The binder covers a mostly helical surface of a bacterial plasmid stabilization system protein, where alanines and larger hydrophobic side chains lie among a few charged ones. Every structure and binding outcome here comes from prediction, and none has been measured.

Target sequence: MKIQWSPVALDRASECAAYIAVDKPAAAKDWIYELFDSVGLLASTPYMGRVVPELNNARYREILFGNYRVIYSIKAEHIEILTIRGVRQILASEKFD

Starting minibinder, 63 residues: NNILNVADVMKELERLVESGKVDKAVELIKKLAKEHGGSPHGRILVKFLIFFLQILIRRKRQQ

The two are predicted to dock like this:
Amino acid sequence: MKIQWSPVALDRASECAAYIAVDKPAAAKDWIYELFDSVGLLASTPYMGRVVPELNNARYREILFGNYRVIYSIKAEHIEILTIRGVRQILASEKFD
Amino acid sequence: NNILNVADVMKELERLVESGKVDKAVELIKKLAKEHGGSPHGRILVKFLIFFLQILIRRKRQQ
Repeated sequence: MKIQWSPVALDRASECAAYIAVDKPAAAKDWIYELFDSVGLLASTPYMGRVVPELNNARYREILFGNYRVIYSIKAEHIEILTIRGVRQILASEKFD
Repeated sequence: NNILNVADVMKELERLVESGKVDKAVELIKKLAKEHGGSPHGRILVKFLIFFLQILIRRKRQQ
């Protein structure tokens, strides 16, 4: 199956990478490469992600990528990457004792 | 009508920046914009590649 990135998902990916790049542009570069590799696995294994529980709809799935959730949907002929949620997860992880 | 291989383009952009050829990296992106910018998905991917080039340039400045 083909992977289709929504504009929101690409903007979120850019935003996450920009946040890392403030101090660590080399890490931001590696993060981008690794994100695309992880999402690429969905092309051959579309159901590897979990159903997103808070959406109450089995059509929405997620994979974990570091401290980020990549939200996607399986369509008839492609997988659509809908968004990436990372900022709140990172803060929650840092505050957890 | 070929699918743009973003990962291969990212590697080539990195190679060009590392060798000091930022002008050639910009030319590559302009070429891809002409070839793929007729579709919404192609334009989105080209926009992302521009952002990636900015990261590569910032990484080099911190050296």

Binder helix 3 runs across this surface, from I44 against target P7 and L10 to Q62 against target P25. Helix 1 adds V6, M10 and E14, which between them meet target K29, I32, Y33 and F36. Each mutant is made from the current lead, initially this starting design, and its mutations carry forward only if it improves on that lead.

Changing E to L at position 14 and F to Y at position 48 seems, in the prediction, to strongly disfavor complex formation. In the lead, E14 forms a salt bridge with target K29 and a hydrogen bond with target Y33, while F48 rests against target L10, I32 and F36. The mutant cannot be placed reliably, and the effects of the two mutations cannot be separated.

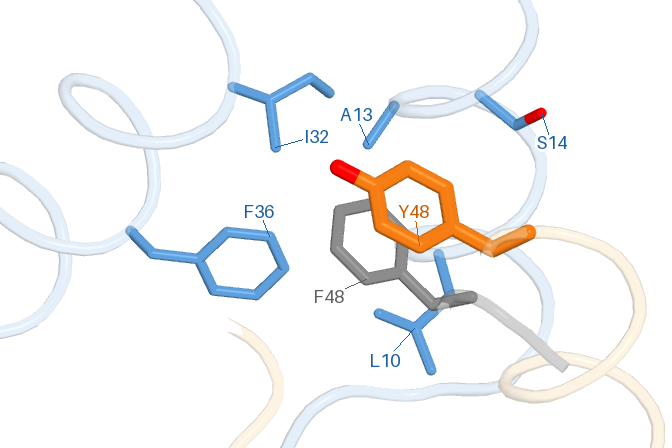
F to Y at position 48, with the old side chain gray, the new one orange, and target residues including L10, I32 and F36 blue. Here and below, any dashes link polar atoms that lie close in one sampled model; some don't hold up in repeat predictions, and the text doesn't count them.

In silico, K to H at position 47 should not alter affinity. The lysine pairs with target D11, whereas the histidine finds no lasting partner, so this salt bridge appears dispensable.

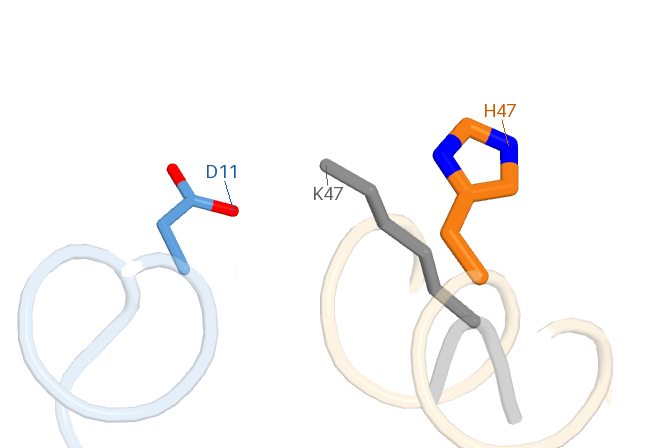
K to H at position 47, beside target D11.

Combining F to Q at position 48 with Q to M at position 62 is predicted to be very unfavorable for binding. No dependable complex emerges. Putting a polar amide against target L10, I32 and F36 is a plausible cause, although the binder's contact with target P25 is being changed too.

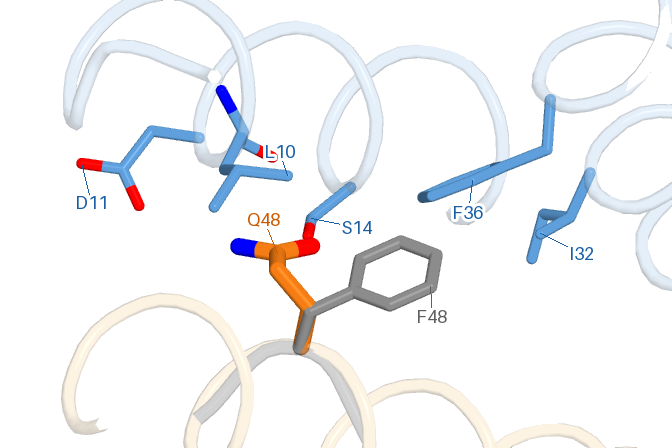
F to Q at position 48, overlaid on the lead's pose near target L10, I32 and F36.

With L to K at position 56 and R to F at position 59 in place, modelled binding falls sharply. The lead's L56 lies against target K29, and its R59 against target P25 and A26. The new lysine might repel target K29, but the mutant's placement is uncertain and either mutation could be responsible.

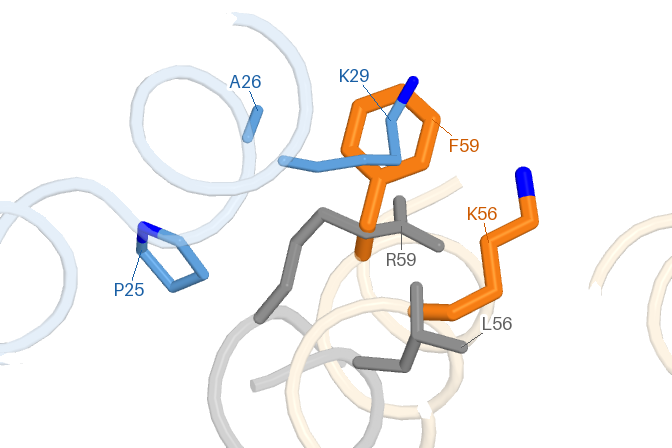
L to K at position 56 and R to F at position 59, with target P25, A26 and K29.

Relative to the current lead, F to I at position 48 is predicted to heavily disfavor complex formation. The binder has no convincing fit even though the side chain stays hydrophobic. A shorter, branched residue probably cannot span target L10, I32 and F36 as the ring does.

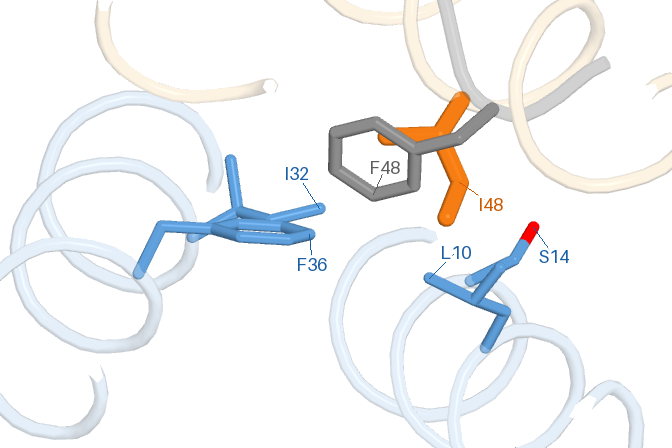
F to I at position 48, among target L10, S14, I32 and F36.

By computation, F to D at position 48 should lower affinity greatly. The bound arrangement becomes uncertain. Aspartate removes the ring and brings a charge to a nonpolar patch, where shedding its water is likely to be costly.

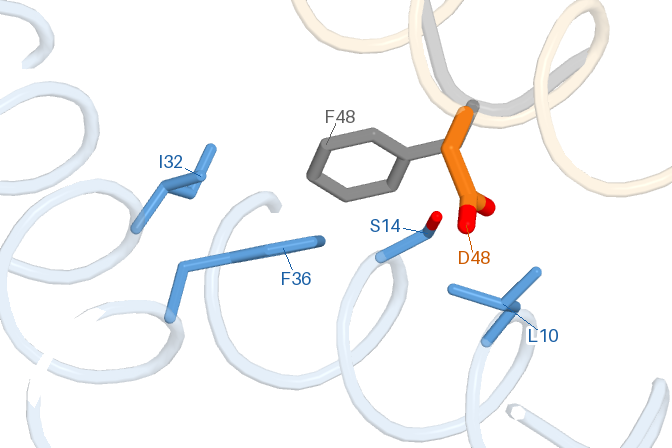
F to D at position 48, superimposed on the lead's pose by target L10, I32 and F36.

The mutation F to Y at position 52 is expected to be unfavorable for binding. The phenylalanine nestles among target K29, I32 and Y33, and the tyrosine version yields no trustworthy complex. The added hydroxyl may lack room or a hydrogen-bonding partner.

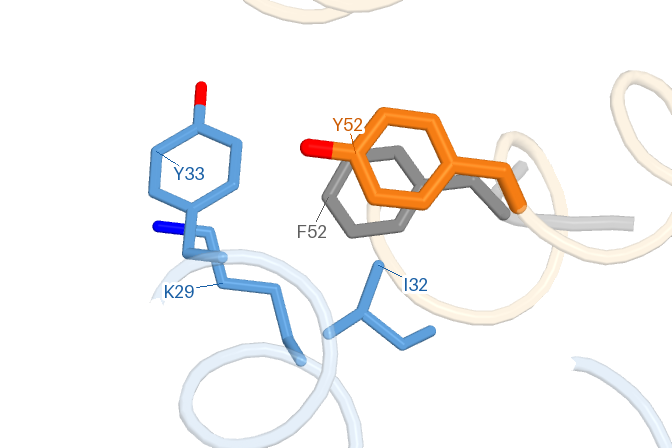
F to Y at position 52, with target K29, I32 and Y33.

With E to M at position 14 and Q to F at position 62, predicted binding falls. M14 still touches target Y33 but gives up the hydrogen bond to it and the salt bridge to target K29. F62 makes no stable contact. Binder M10 also loses its hold on target Y33, and binder R59 leaves target P25, suggesting a wider disturbance that cannot be assigned to either mutation.

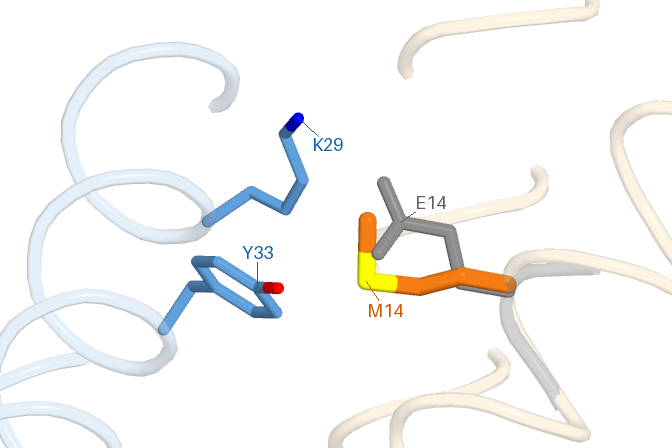
E to M at position 14 near target K29 and Y33, with the old binder laid onto the new pose.

Against the current lead, E to R at position 14 seems to disfavor complex formation in the model. No clear binding mode results. The reversal replaces the acidic partner of target K29 with another positive charge, plausibly turning attraction into repulsion.

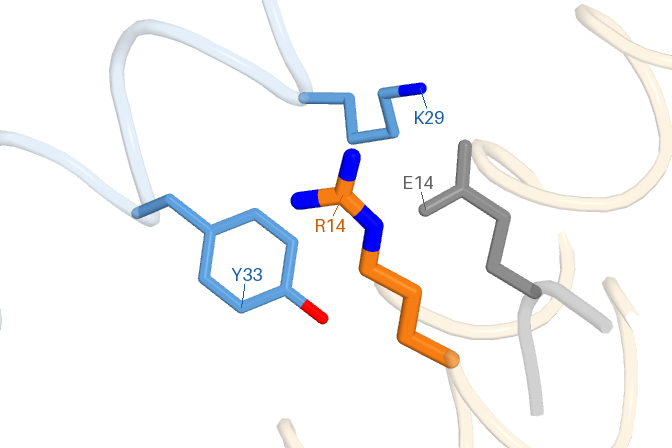
E to R at position 14, beside target K29 and Y33.

In silico, M to E at position 10 should lower affinity substantially. The methionine lies against target I32 and Y33, and its backbone hydrogen bonds to that tyrosine. The mutant has no reliable placement, perhaps because a carboxylate is poorly suited to these hydrophobic neighbors.

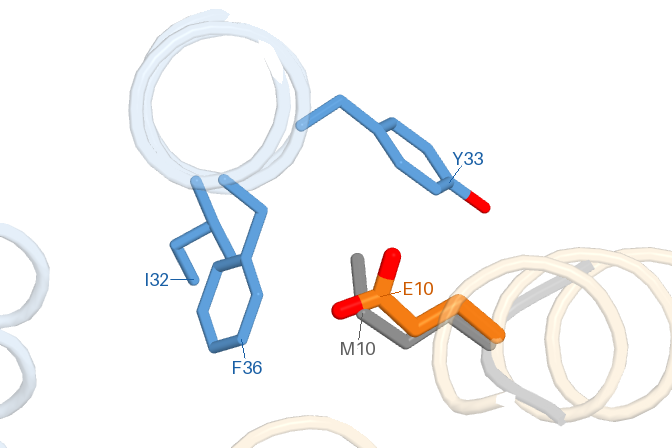
M to E at position 10, overlaid on the lead's pose with target I32, Y33 and F36.

Changing F to Y at position 51 is computed to be unfavorable for binding. The ring keeps its contacts with target A17 and A18 but loses target S14. The slightly longer side chain may sit awkwardly against this helix, though so small a contact change does not establish the cause.

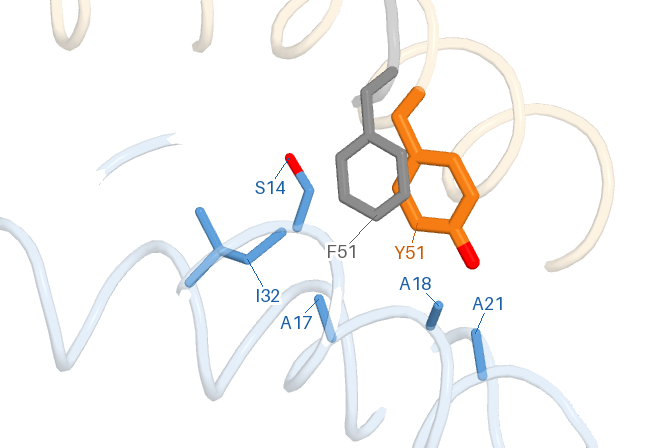
F to Y at position 51, facing target S14, A17 and A18.

With Q to R at position 62 in place, predicted binding stays level. The glutamine touches target P25 and the arginine has no persistent contact, which suggests that this position contributes little.

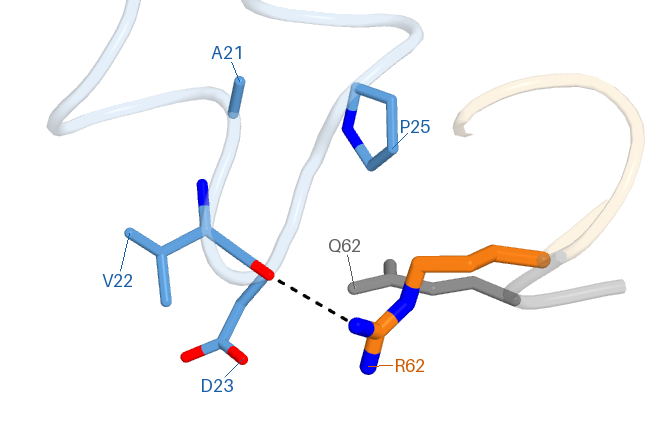
Q to R at position 62, near target A21, V22, D23 and P25.

Compared with the current lead, H to F at position 41 plus F to K at position 48 is predicted to strongly disfavor complex formation. Binder H41 only grazes target Q4 and W5, and the mutant's contacts cannot be trusted. The result fits the other losses of binder F48, but an effect from position 41 cannot be excluded.

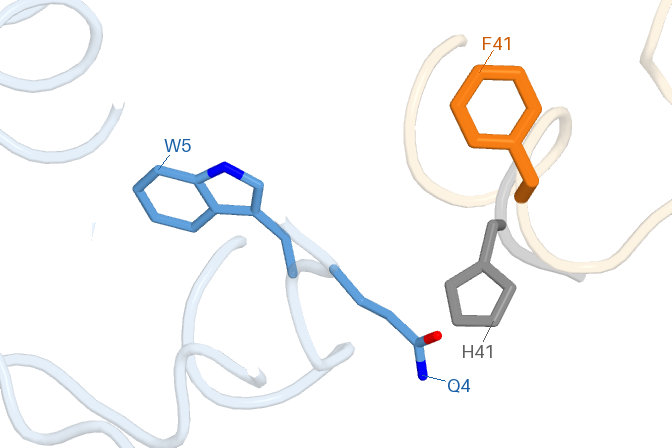
H to F at position 41, laid onto the lead's pose beside target Q4 and W5.

By computation, F to E at position 51 should leave affinity about the same. The ring's packing against target S14, A17 and A18 shrinks to a glancing touch on the serine, while binder I55 gains contact with target A17 and may compensate. A ring is apparently optional here, so tyrosine's penalty more likely reflects its particular fit than lost packing.

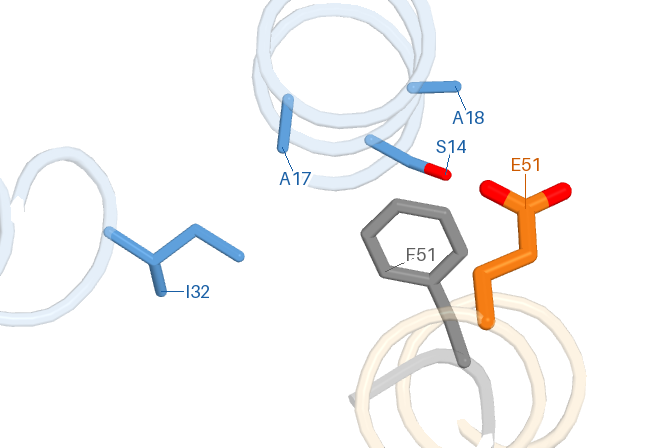
F to E at position 51, with target S14, A17, A18 and I32.

The mutation I to M at position 55 is predicted to be unfavorable for binding. Isoleucine sits against target P25 and A28, whereas methionine leaves the complex poorly defined. A compact, branched side chain may suit this spot better than a long, flexible one.

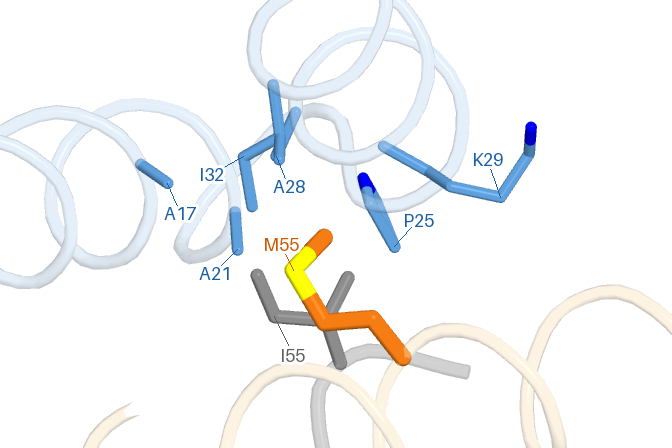
I to M at position 55, near target A21, P25, A28 and K29.

With I to Q at position 44 in place, modelled binding rises markedly. Glutamine meets target P7 and L10 just as isoleucine does, and the salt bridge from binder K47 to target D11 disappears, so the contacts do not explain the gain. A polar tip may simply suit this end of the interface. This mutant becomes the current lead.

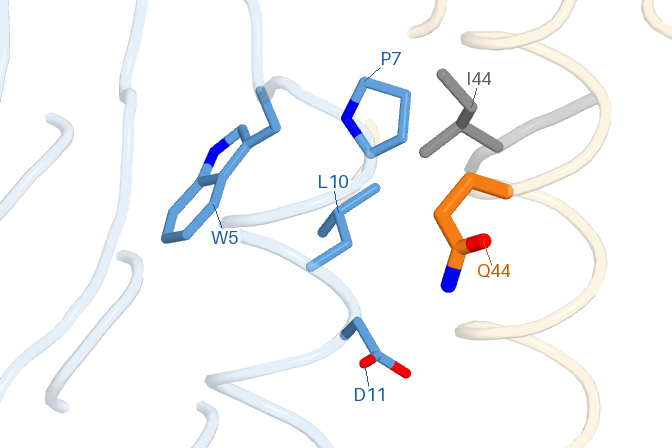
I to Q at position 44, among target W5, P7, L10 and D11.

Relative to that lead, I to F at position 3 together with R to I at position 59 seems to favor complex formation in the prediction. The binder's loop residue 3 moves its contact from target K2 to Q4. I59 keeps the arginine's packing on target P25, A26 and K29 without holding a positive charge near that lysine. Relief of repulsion could help, but neither mutation is tested alone. Although binder H41 loses a hydrogen bond to target Q4 and binder I55 leaves target A28, both mutations carry forward alongside Q44.

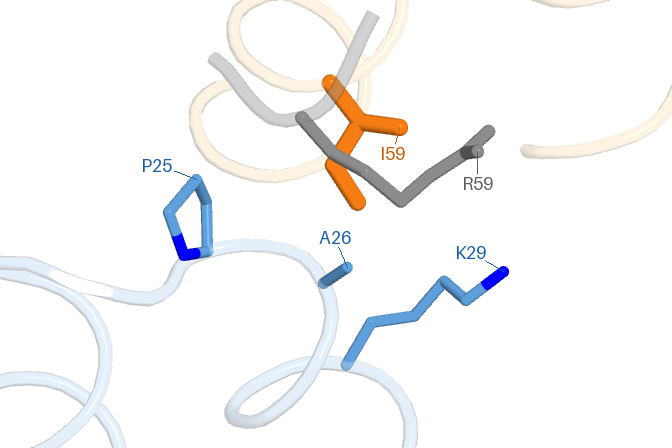
R to I at position 59, beside target P25, A26 and K29.

In silico, E to D at position 14 with S to A at position 19 should not change affinity. Aspartate preserves the salt bridge to target K29 and the hydrogen bond to target Y33, losing only the packing against that ring. Neither residue at binder position 19 engages the target consistently.

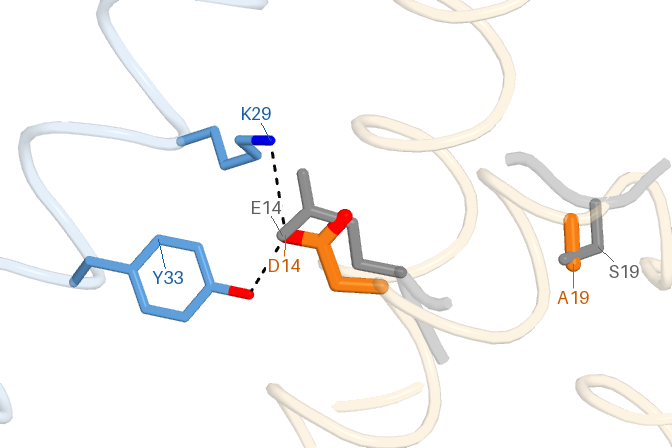
E to D at position 14 and S to A at position 19, with target K29 and Y33.

On its own, E to D at position 14 is predicted to be neutral for binding. The same polar contacts survive, suggesting that the carboxylate matters more than side-chain length. The current lead keeps E14.

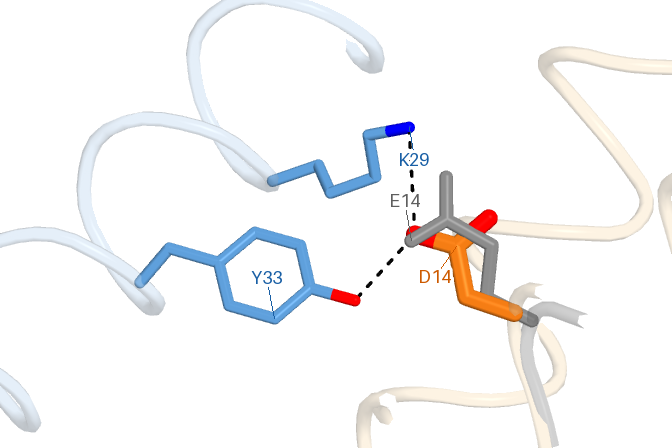
E to D at position 14, facing target K29 and Y33.

The best design overall carries I to F at position 3, I to Q at position 44 and R to I at position 59. It is predicted to bind far better than the starting design, and its interface is modelled with confidence.

Final sequence: NNFLNVADVMKELERLVESGKVDKAVELIKKLAKEHGGSPHGRQLVKFLIFFLQILIRIKRQQ

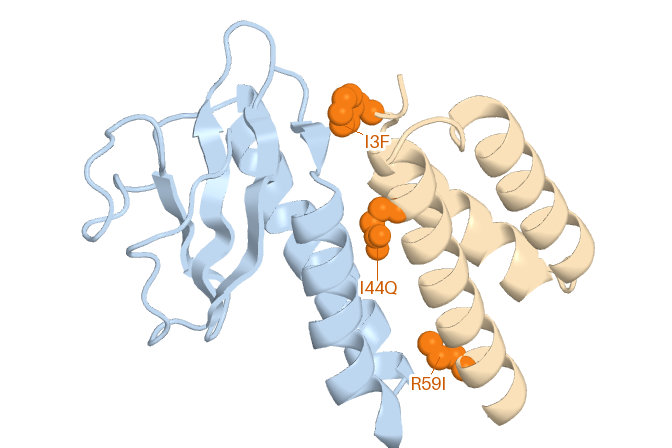
The whole final complex, with the target pale blue, the binder pale orange and the side chains that differ from the start as orange spheres.

For this target, the predictions favor a closely fitted hydrophobic center: binder F48 against target L10 and F36, binder M10 against target I32, Y33 and F36, and binder F52 against target K29, I32 and Y33. Beside it, they favor an acid, either E or D, at position 14 to engage target K29 and Y33. Along helix 3, glutamine is preferred over isoleucine at position 44, and binder I55, L56 and I59 provide aliphatic cover around target P25 and K29. The support for binder I59 is shared with F3, and L56 is changed only as part of a pair.

Binder positions 47 and 62 appear more forgiving, and position 51 accepts glutamate but not tyrosine. The predictions argue against replacing F48, even with hydrophobic isoleucine, and against an acid at position 10, a positive charge at 14, tyrosine at 52 or methionine at 55.